Fitting a helical minibinder to Bcl-2-related protein A1

The starting design is a minibinder of 84 residues: DDSDEDLQKELKEFKKLVEGGGDKSAIREIKKFLRGFKLTNKNRFIVLLIIFYLKQKYKNNPILQKIFKELEEELAKAKIEDDN

It lays its third helix against the target, mammalian Bcl-2-related protein A1: MAESELMHIHSLAEHYLQYVLQVPAFESAPSQACRVLQRVAFSVQKEVEKNLKSYLDDFHVESIDTARIIFNQVMEKEFEDGIINWGRIVTIFAFGGVLLKKLPQEQIALDVCAYKQVSSFVAEFIMNNTGEWIRQNGGWEDGFIKKFEPKSGWLTFLQMTGQIWEMLFLLK

Folding the sequences together gives this model.
């Protein structure tokens, strides 16, 4: 039971990070949860990368081990207040993607499994710190997808007006 | 349109305060700024990352480390809009 949940989270993380790197291993259609995750987490990742560009340019992530240490330190602070929700779970995937892209291109090219190693520590954190909450809140199908699936063009319009306002601020 | 300019102004002022030197009056002003800043989950995470980065960059400055610790404590207390 717990192994199946971890495998599902790992699959979501792996598919997200493949999407971030545009790896051509997308031969099969991803699940609805994968598609929703790609949409919402990549939006958060782009906001982080753009808004923090000057800070991230100074921040050297020289190895996967360094990425794991930074990821765990940041995410422990993110969840230190004990609040869990789908938006915060999305930030876990997004920050994993941010760190993956900070790895040296030489290391990514030489280690074609770099995204798999990052997906492993992302999935472990999600399972260990939010897994019970996910189960109690509808799981990926009845909780996550329904939280973020577009209900109509009206929901997308509301997100765009609020998100565009914040994005215009953060992108500059 | 006015809210876009206000939000950019508030973030710019926050960045200046975080980068400023620290005496107790500066710490007090930073706390006032954080309590007035409207946070979403996204903005909160971005602020958390800024503080994390600054703590690493200035790890050898104990005055700034005290300021960053106080900012983290204020961030944990901040009200989150439309969070749950």
């Amino acid at each position: 039971m717990a192994e199946s949940e971890l495998m599902h989270i790992h699959s979501l993380a792996e598919h997200y990070l493949q999407y971030v790197l545009q790896v051509p291993a997308f031969e099969s259609a991803p699940s609805q949860a994968c598609r929703v995750l790609q949409r919402v987490a990549f939006s958060v990742q782009k906001e982080v990368e753009k808004n923090l560009k000057s800070y991230l340019d100074d921040f050297h992530v020289e190895s996967i081990d360094t990425a794991r240490i930074i990821f765990n330190q940041v995410m422990e602070k993110e969840f230190e207040d004990g609040i869990i929700n789908w938006g915060r779970i999305v930030t876990i995937f997004a920050f994993g993607g941010v760190l993956l892209k900070k790895l040296p291109q030489e290391q990514i090219a030489l280690d074609v499994c770099a995204y798999k190693q990052v997906s492993s520590f992302v999935a472990e954190f999600i399972m260990n710190n939010t897994g019970e909450w996910i189960r109690q809140n509808g799981g990926w199908e009845d909780g996550f997808i329904k939280k973020f699936e577009p209900k109509s063009g009206w929901l997308t319009f509301l997100q765009m007006t609020g998100q565009i306002w914040e994005m215009l601020f953060l992108l500059k | 349109d006015d809210s876009d300019e206000d939000l950019q102004k508030e973030l710019k002022e926050f960045k200046k305060l975080v980068e400023g030197g620290g005496d107790k009056s500066a710490i007090r002003e930073i706390k006032k700024f954080l309590r007035g800043f409207k946070l979403t989950n996204k903005n909160r995470f971005i602020v958390l990352l800024i503080i994390f980065y600054l703590k690493q960059k200035y790890k050898n400055n104990p005055i700034l480390q005290k300021i960053f610790k106080e900012l983290e404590e204020e961030l944990a207390k901040a009200k989150i809009e439309d969070d749950n």

Along that helix, binder F45, I46, L49, I50 and F52 cover a largely nonpolar surface that includes target V48, L52, Y55, V74 and F95. At the edges, binder R44 pairs with target E78 and D81, and binder Y53 hydrogen-bonds to target D58. All structures and outcomes here are computed predictions, not measurements. Each round alters the working design, the best so far, and only improvements carry forward.

Problem: Could L48Q, E72Q and D83S together strengthen binding?

Solution: No, they are predicted to weaken it. Binder L48 in helix 3 rests against target K77 and E78, binder E72 in helix 4 forms a salt bridge with that lysine, and D83 in the binder's tail has no lasting contact. The variant cannot be placed reliably. Lost packing or charge pairing may be responsible, but no single replacement can be blamed.

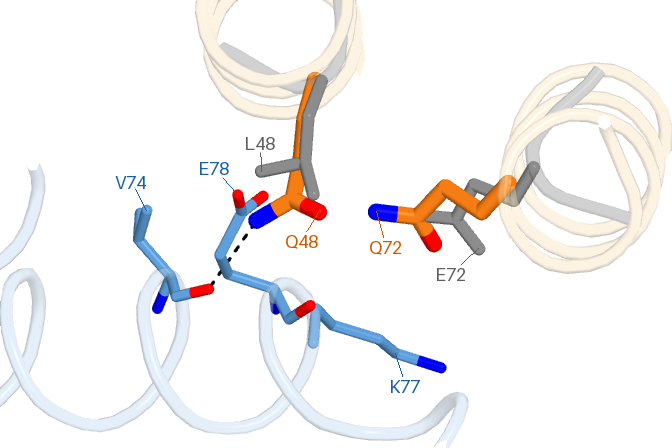
L48Q and E72Q near target V74, K77 and E78, with old side chains gray, new ones orange and target residues blue. Each close-up shows one of several predicted models, with close polar atoms joined by dashes; only those that persist from model to model count as bonds in the text.

Problem: Does the R44K variant lose affinity for the target?

Solution: No, predicted affinity is preserved. Lysine keeps the salt bridge to target D81 and stays near the like-charged R88, but gives up arginine's salt bridge and backbone hydrogen bond to target E78. Those links appear dispensable.

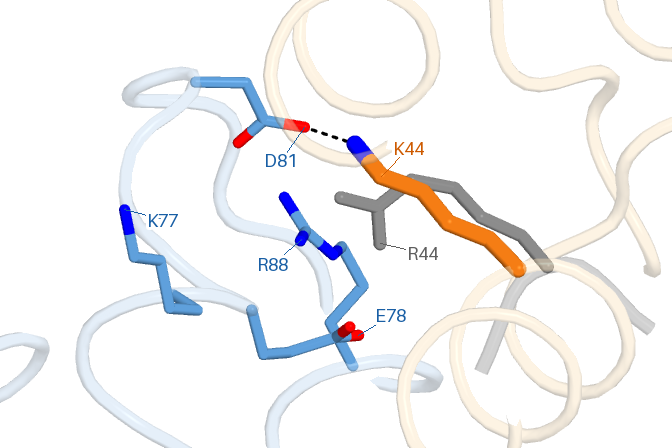
R44K beside target E78, D81 and R88.

Problem: How does L49I change affinity?

Solution: The prediction is that it falls. Binder L49 nestles against target L52, V74 and F95, whereas the variant has no dependable pose. Isoleucine is just as large but branches nearer the backbone, so shape probably matters here.

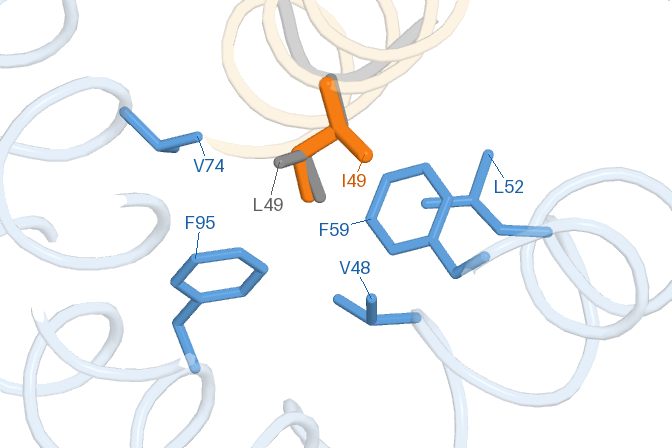
L49I among target L52, V74 and F95.

Problem: Could F45W boost binding?

Solution: No, binding is expected to stay level. Tryptophan retains phenylalanine's contacts with target V48, M75, E78, T91 and F95, loses V74 and adds a backbone hydrogen bond to E78. The binder shifts, and its L49 leaves target L52, so gains and losses may cancel.

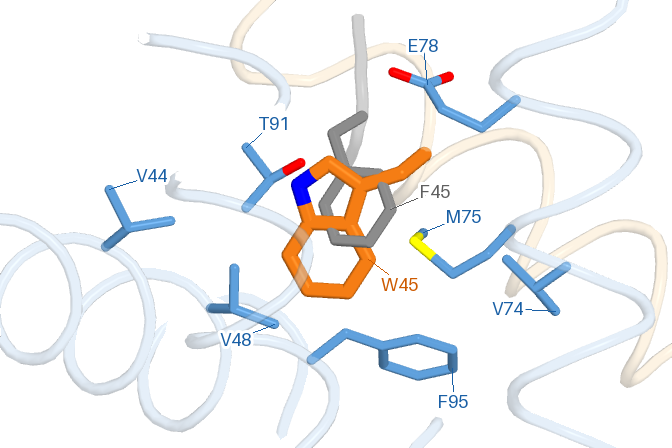
F45W among target V48, M75, E78, T91 and F95.

Problem: Does the variant with S3M and E72W lose affinity?

Solution: No, computed affinity holds. Binder position 3, in helix 1, has no stable contact either way. Binder W72 still leans on target K77, trading the salt bridge for a backbone hydrogen bond as the pose shifts, which suggests that charge pair is not essential.

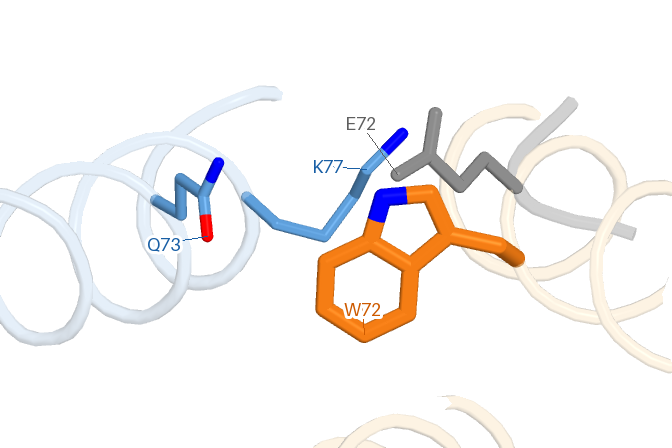
E72W beside target Q73 and K77.

Problem: What does Q8K do to affinity?

Solution: It leaves predicted affinity about the same. Neither side chain at this helix 1 position engages the target consistently, so the new charge presumably finds no partner there.

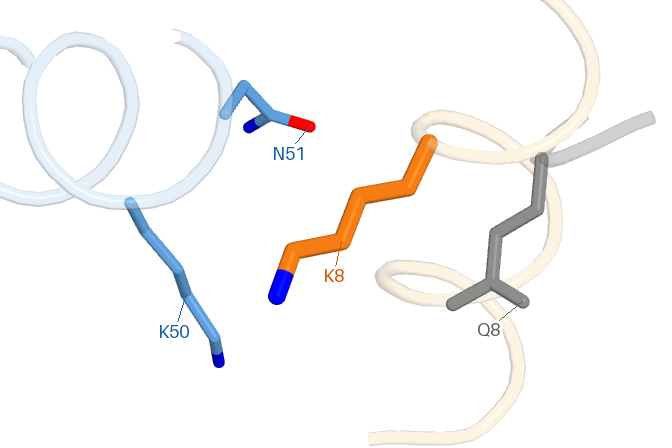
Q8K near target K50 and N51, with the old binder overlaid on the new pose.

Problem: Could R44D tighten binding?

Solution: No, modelled binding weakens, and no trustworthy pose emerges. Arginine pairs with target E78 and D81, whereas aspartate would bring a negative charge to those acids. Since lysine is tolerated, repulsion is a plausible cause.

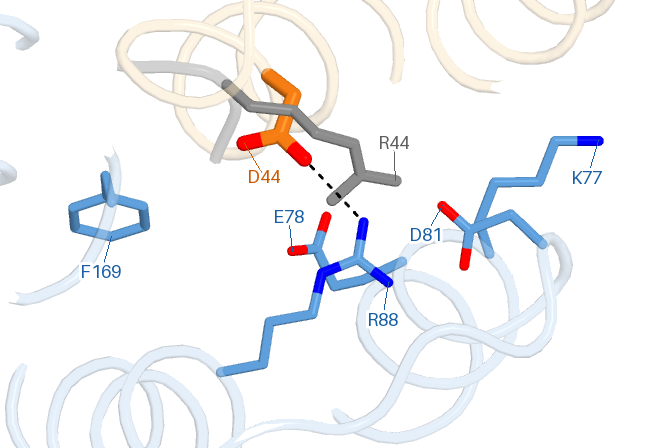
R44D near target E78, D81 and R88.

Problem: Does combining I50L and Y53I cost affinity?

Solution: No, predicted affinity rises greatly, and this becomes the working design. Binder L50 keeps isoleucine's contacts with target L52 and Y55. Binder I53 gives up tyrosine's hydrogen bond and packing with target D58, keeps Y55 and F59, and reaches L56. Elsewhere, binder L7, I46 and L54 gain contacts with target N51, V48 and Y55, respectively. A closer nonpolar fit seems likely, though the credit belongs to the pair.

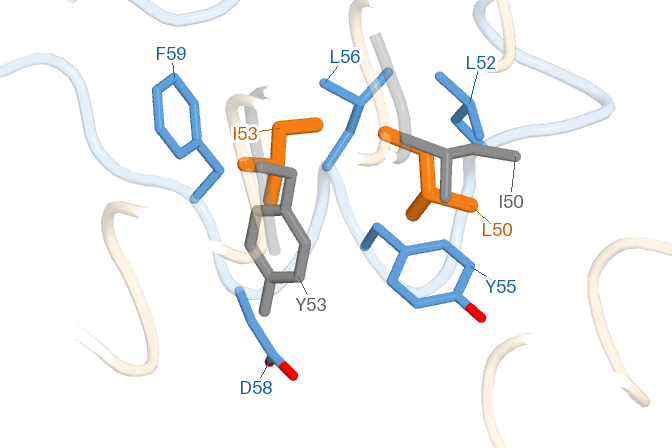
I50L and Y53I against target L52, Y55, L56, D58 and F59.

Problem: How does E10I change affinity?

Solution: It raises computed affinity sharply and joins the working design. Neither residue at this helix 1 position holds a target contact. Elsewhere, binder K57 gains a salt bridge to target D58, while binder K15 eases off target Y55. The effect may be indirect, as these contacts hardly explain its size.

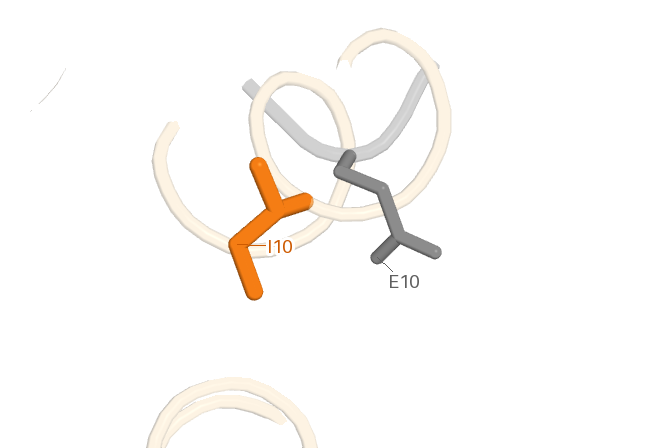
E10I, with no target residue near enough to draw.

Problem: Could F68L with N84D improve binding?

Solution: No, predicted binding stays level. Binder position 68, in helix 4, has no regular target partner before or after. At the binder's tip, N84 touches and hydrogen-bonds to target K147, while D84 only grazes target G87 and F148. That tail contact seems to matter little.

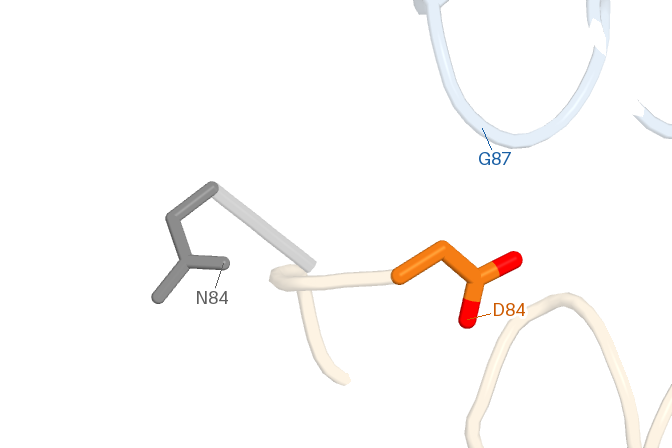
N84D near target G87, with the old binder overlaid on the new pose.

Problem: Does the variant carrying K15Y, L48F and F52W lose affinity?

Solution: No, modelled affinity is maintained. Binder position 15 only brushes target Y55 either way. Binder F48 adds target V74 to K77 and E78, while binder W52 keeps target F59, I70 and V74 but drops Q73. Binder R44 and F45 also shed contacts, perhaps offsetting any benefit from the larger rings.

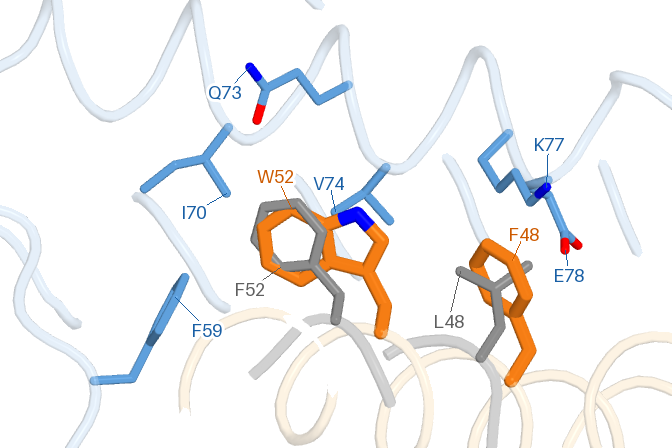
L48F and F52W against target F59, I70, V74, K77 and E78.

Problem: How do K42T, R44Q and N84D affect affinity?

Solution: They are predicted to leave it essentially unchanged. In helix 3, binder K42 lies against target E47, which T42 merely skims. Binder Q44 exchanges arginine's salt bridges for hydrogen bonds to target E78 and R88, and the tail moves from target K147 to F148. A neutral polar residue apparently serves at position 44.

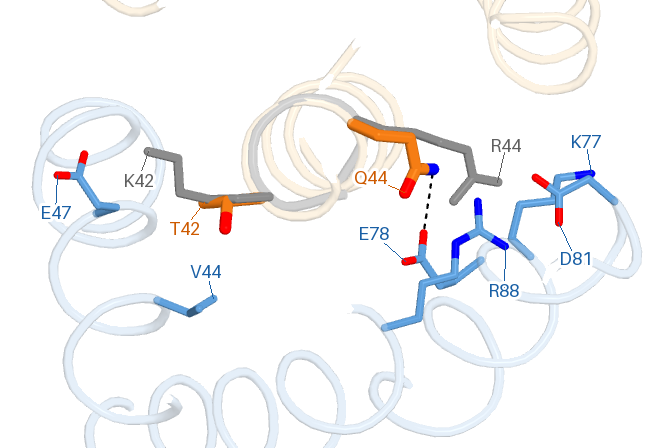
K42T and R44Q near target E47, E78, D81 and R88.

Problem: Could F45D, F52N and I53V boost binding?

Solution: No, predicted binding drops steeply, with no reliable placement. Binder F45 fills the pocket lined by target V48, M75 and F95, binder F52 covers target I70 and V74, and binder I53 meets target Y55, L56 and F59. Making both rings polar and shortening the isoleucine probably strips away nonpolar packing, though their shares are unknown.

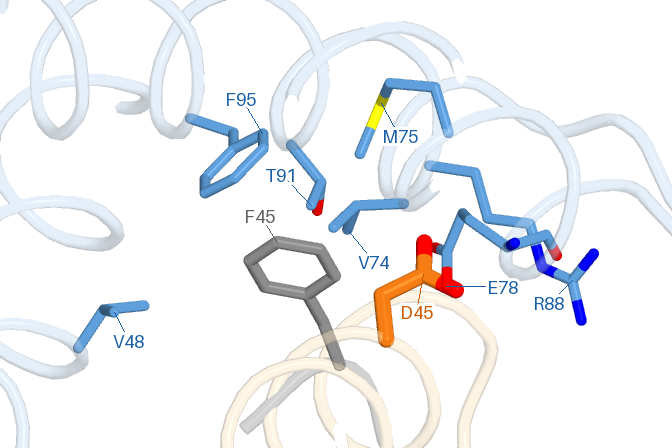
F45D among target V48, M75 and F95, with the variant overlaid on the earlier pose.

Problem: Does K42T alone cost affinity?

Solution: No, expected affinity is preserved. Lysine's packing against target E47 gives way to glancing contact with V44 and E47, and binder K57 loses its bridge to target D58. Neither interaction seems decisive.

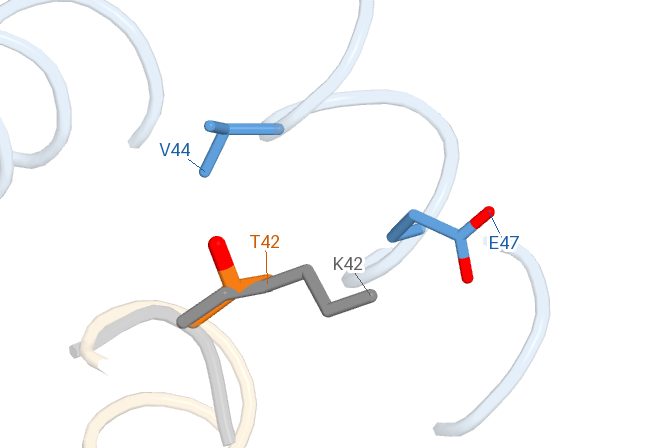
K42T beside target V44 and E47.

Problem: How do E13G, I27A and K42T change affinity?

Solution: They raise predicted affinity, and all are kept. Binder T42 again only skims target V44 and E47. Binder positions 13 and 27, in helices 1 and 2, lack persistent target contacts before and after. Because K42T alone is neutral, the gain probably involves one or both of the others, but the contacts do not show how.

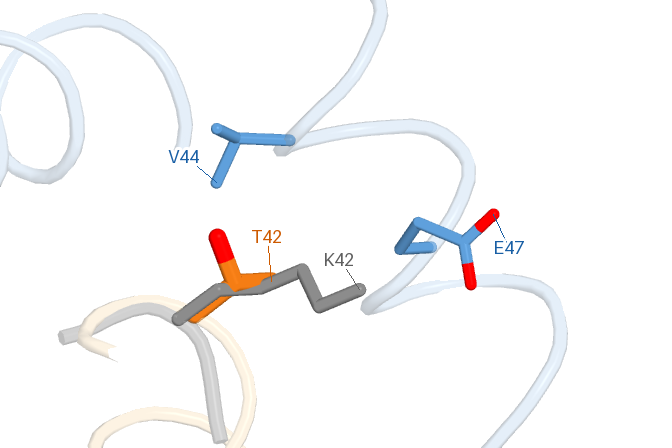
K42T near target V44 and E47.

The best design overall, predicted to bind far better than the start, carries E10I, E13G, I27A, K42T, I50L and Y53I: DDSDEDLQKILKGFKKLVEGGGDKSAAREIKKFLRGFKLTNTNRFIVLLLIFILKQKYKNNPILQKIFKELEEELAKAKIEDDN

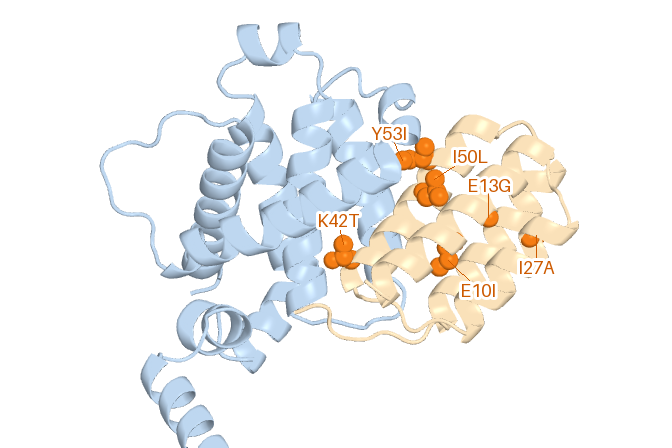
The final complex, with the target pale blue, the binder pale orange and side chains that differ from the start as orange spheres.

What, then, does this target want? The predictions favor a nonpolar face on binder helix 3: aromatic rings at 45 and 52, leucine at 49, hydrophobic residues at 46 and 48, and leucine at 50 paired with isoleucine at 53. Position 44 accepts a positive or neutral polar side chain beside the target's acids. Away from the interface, they favor isoleucine at 10, and G13 with A27 in the company of T42. They disfavor aspartate at 44, isoleucine at 49, and combinations that put polar residues at 45, 48 or 52.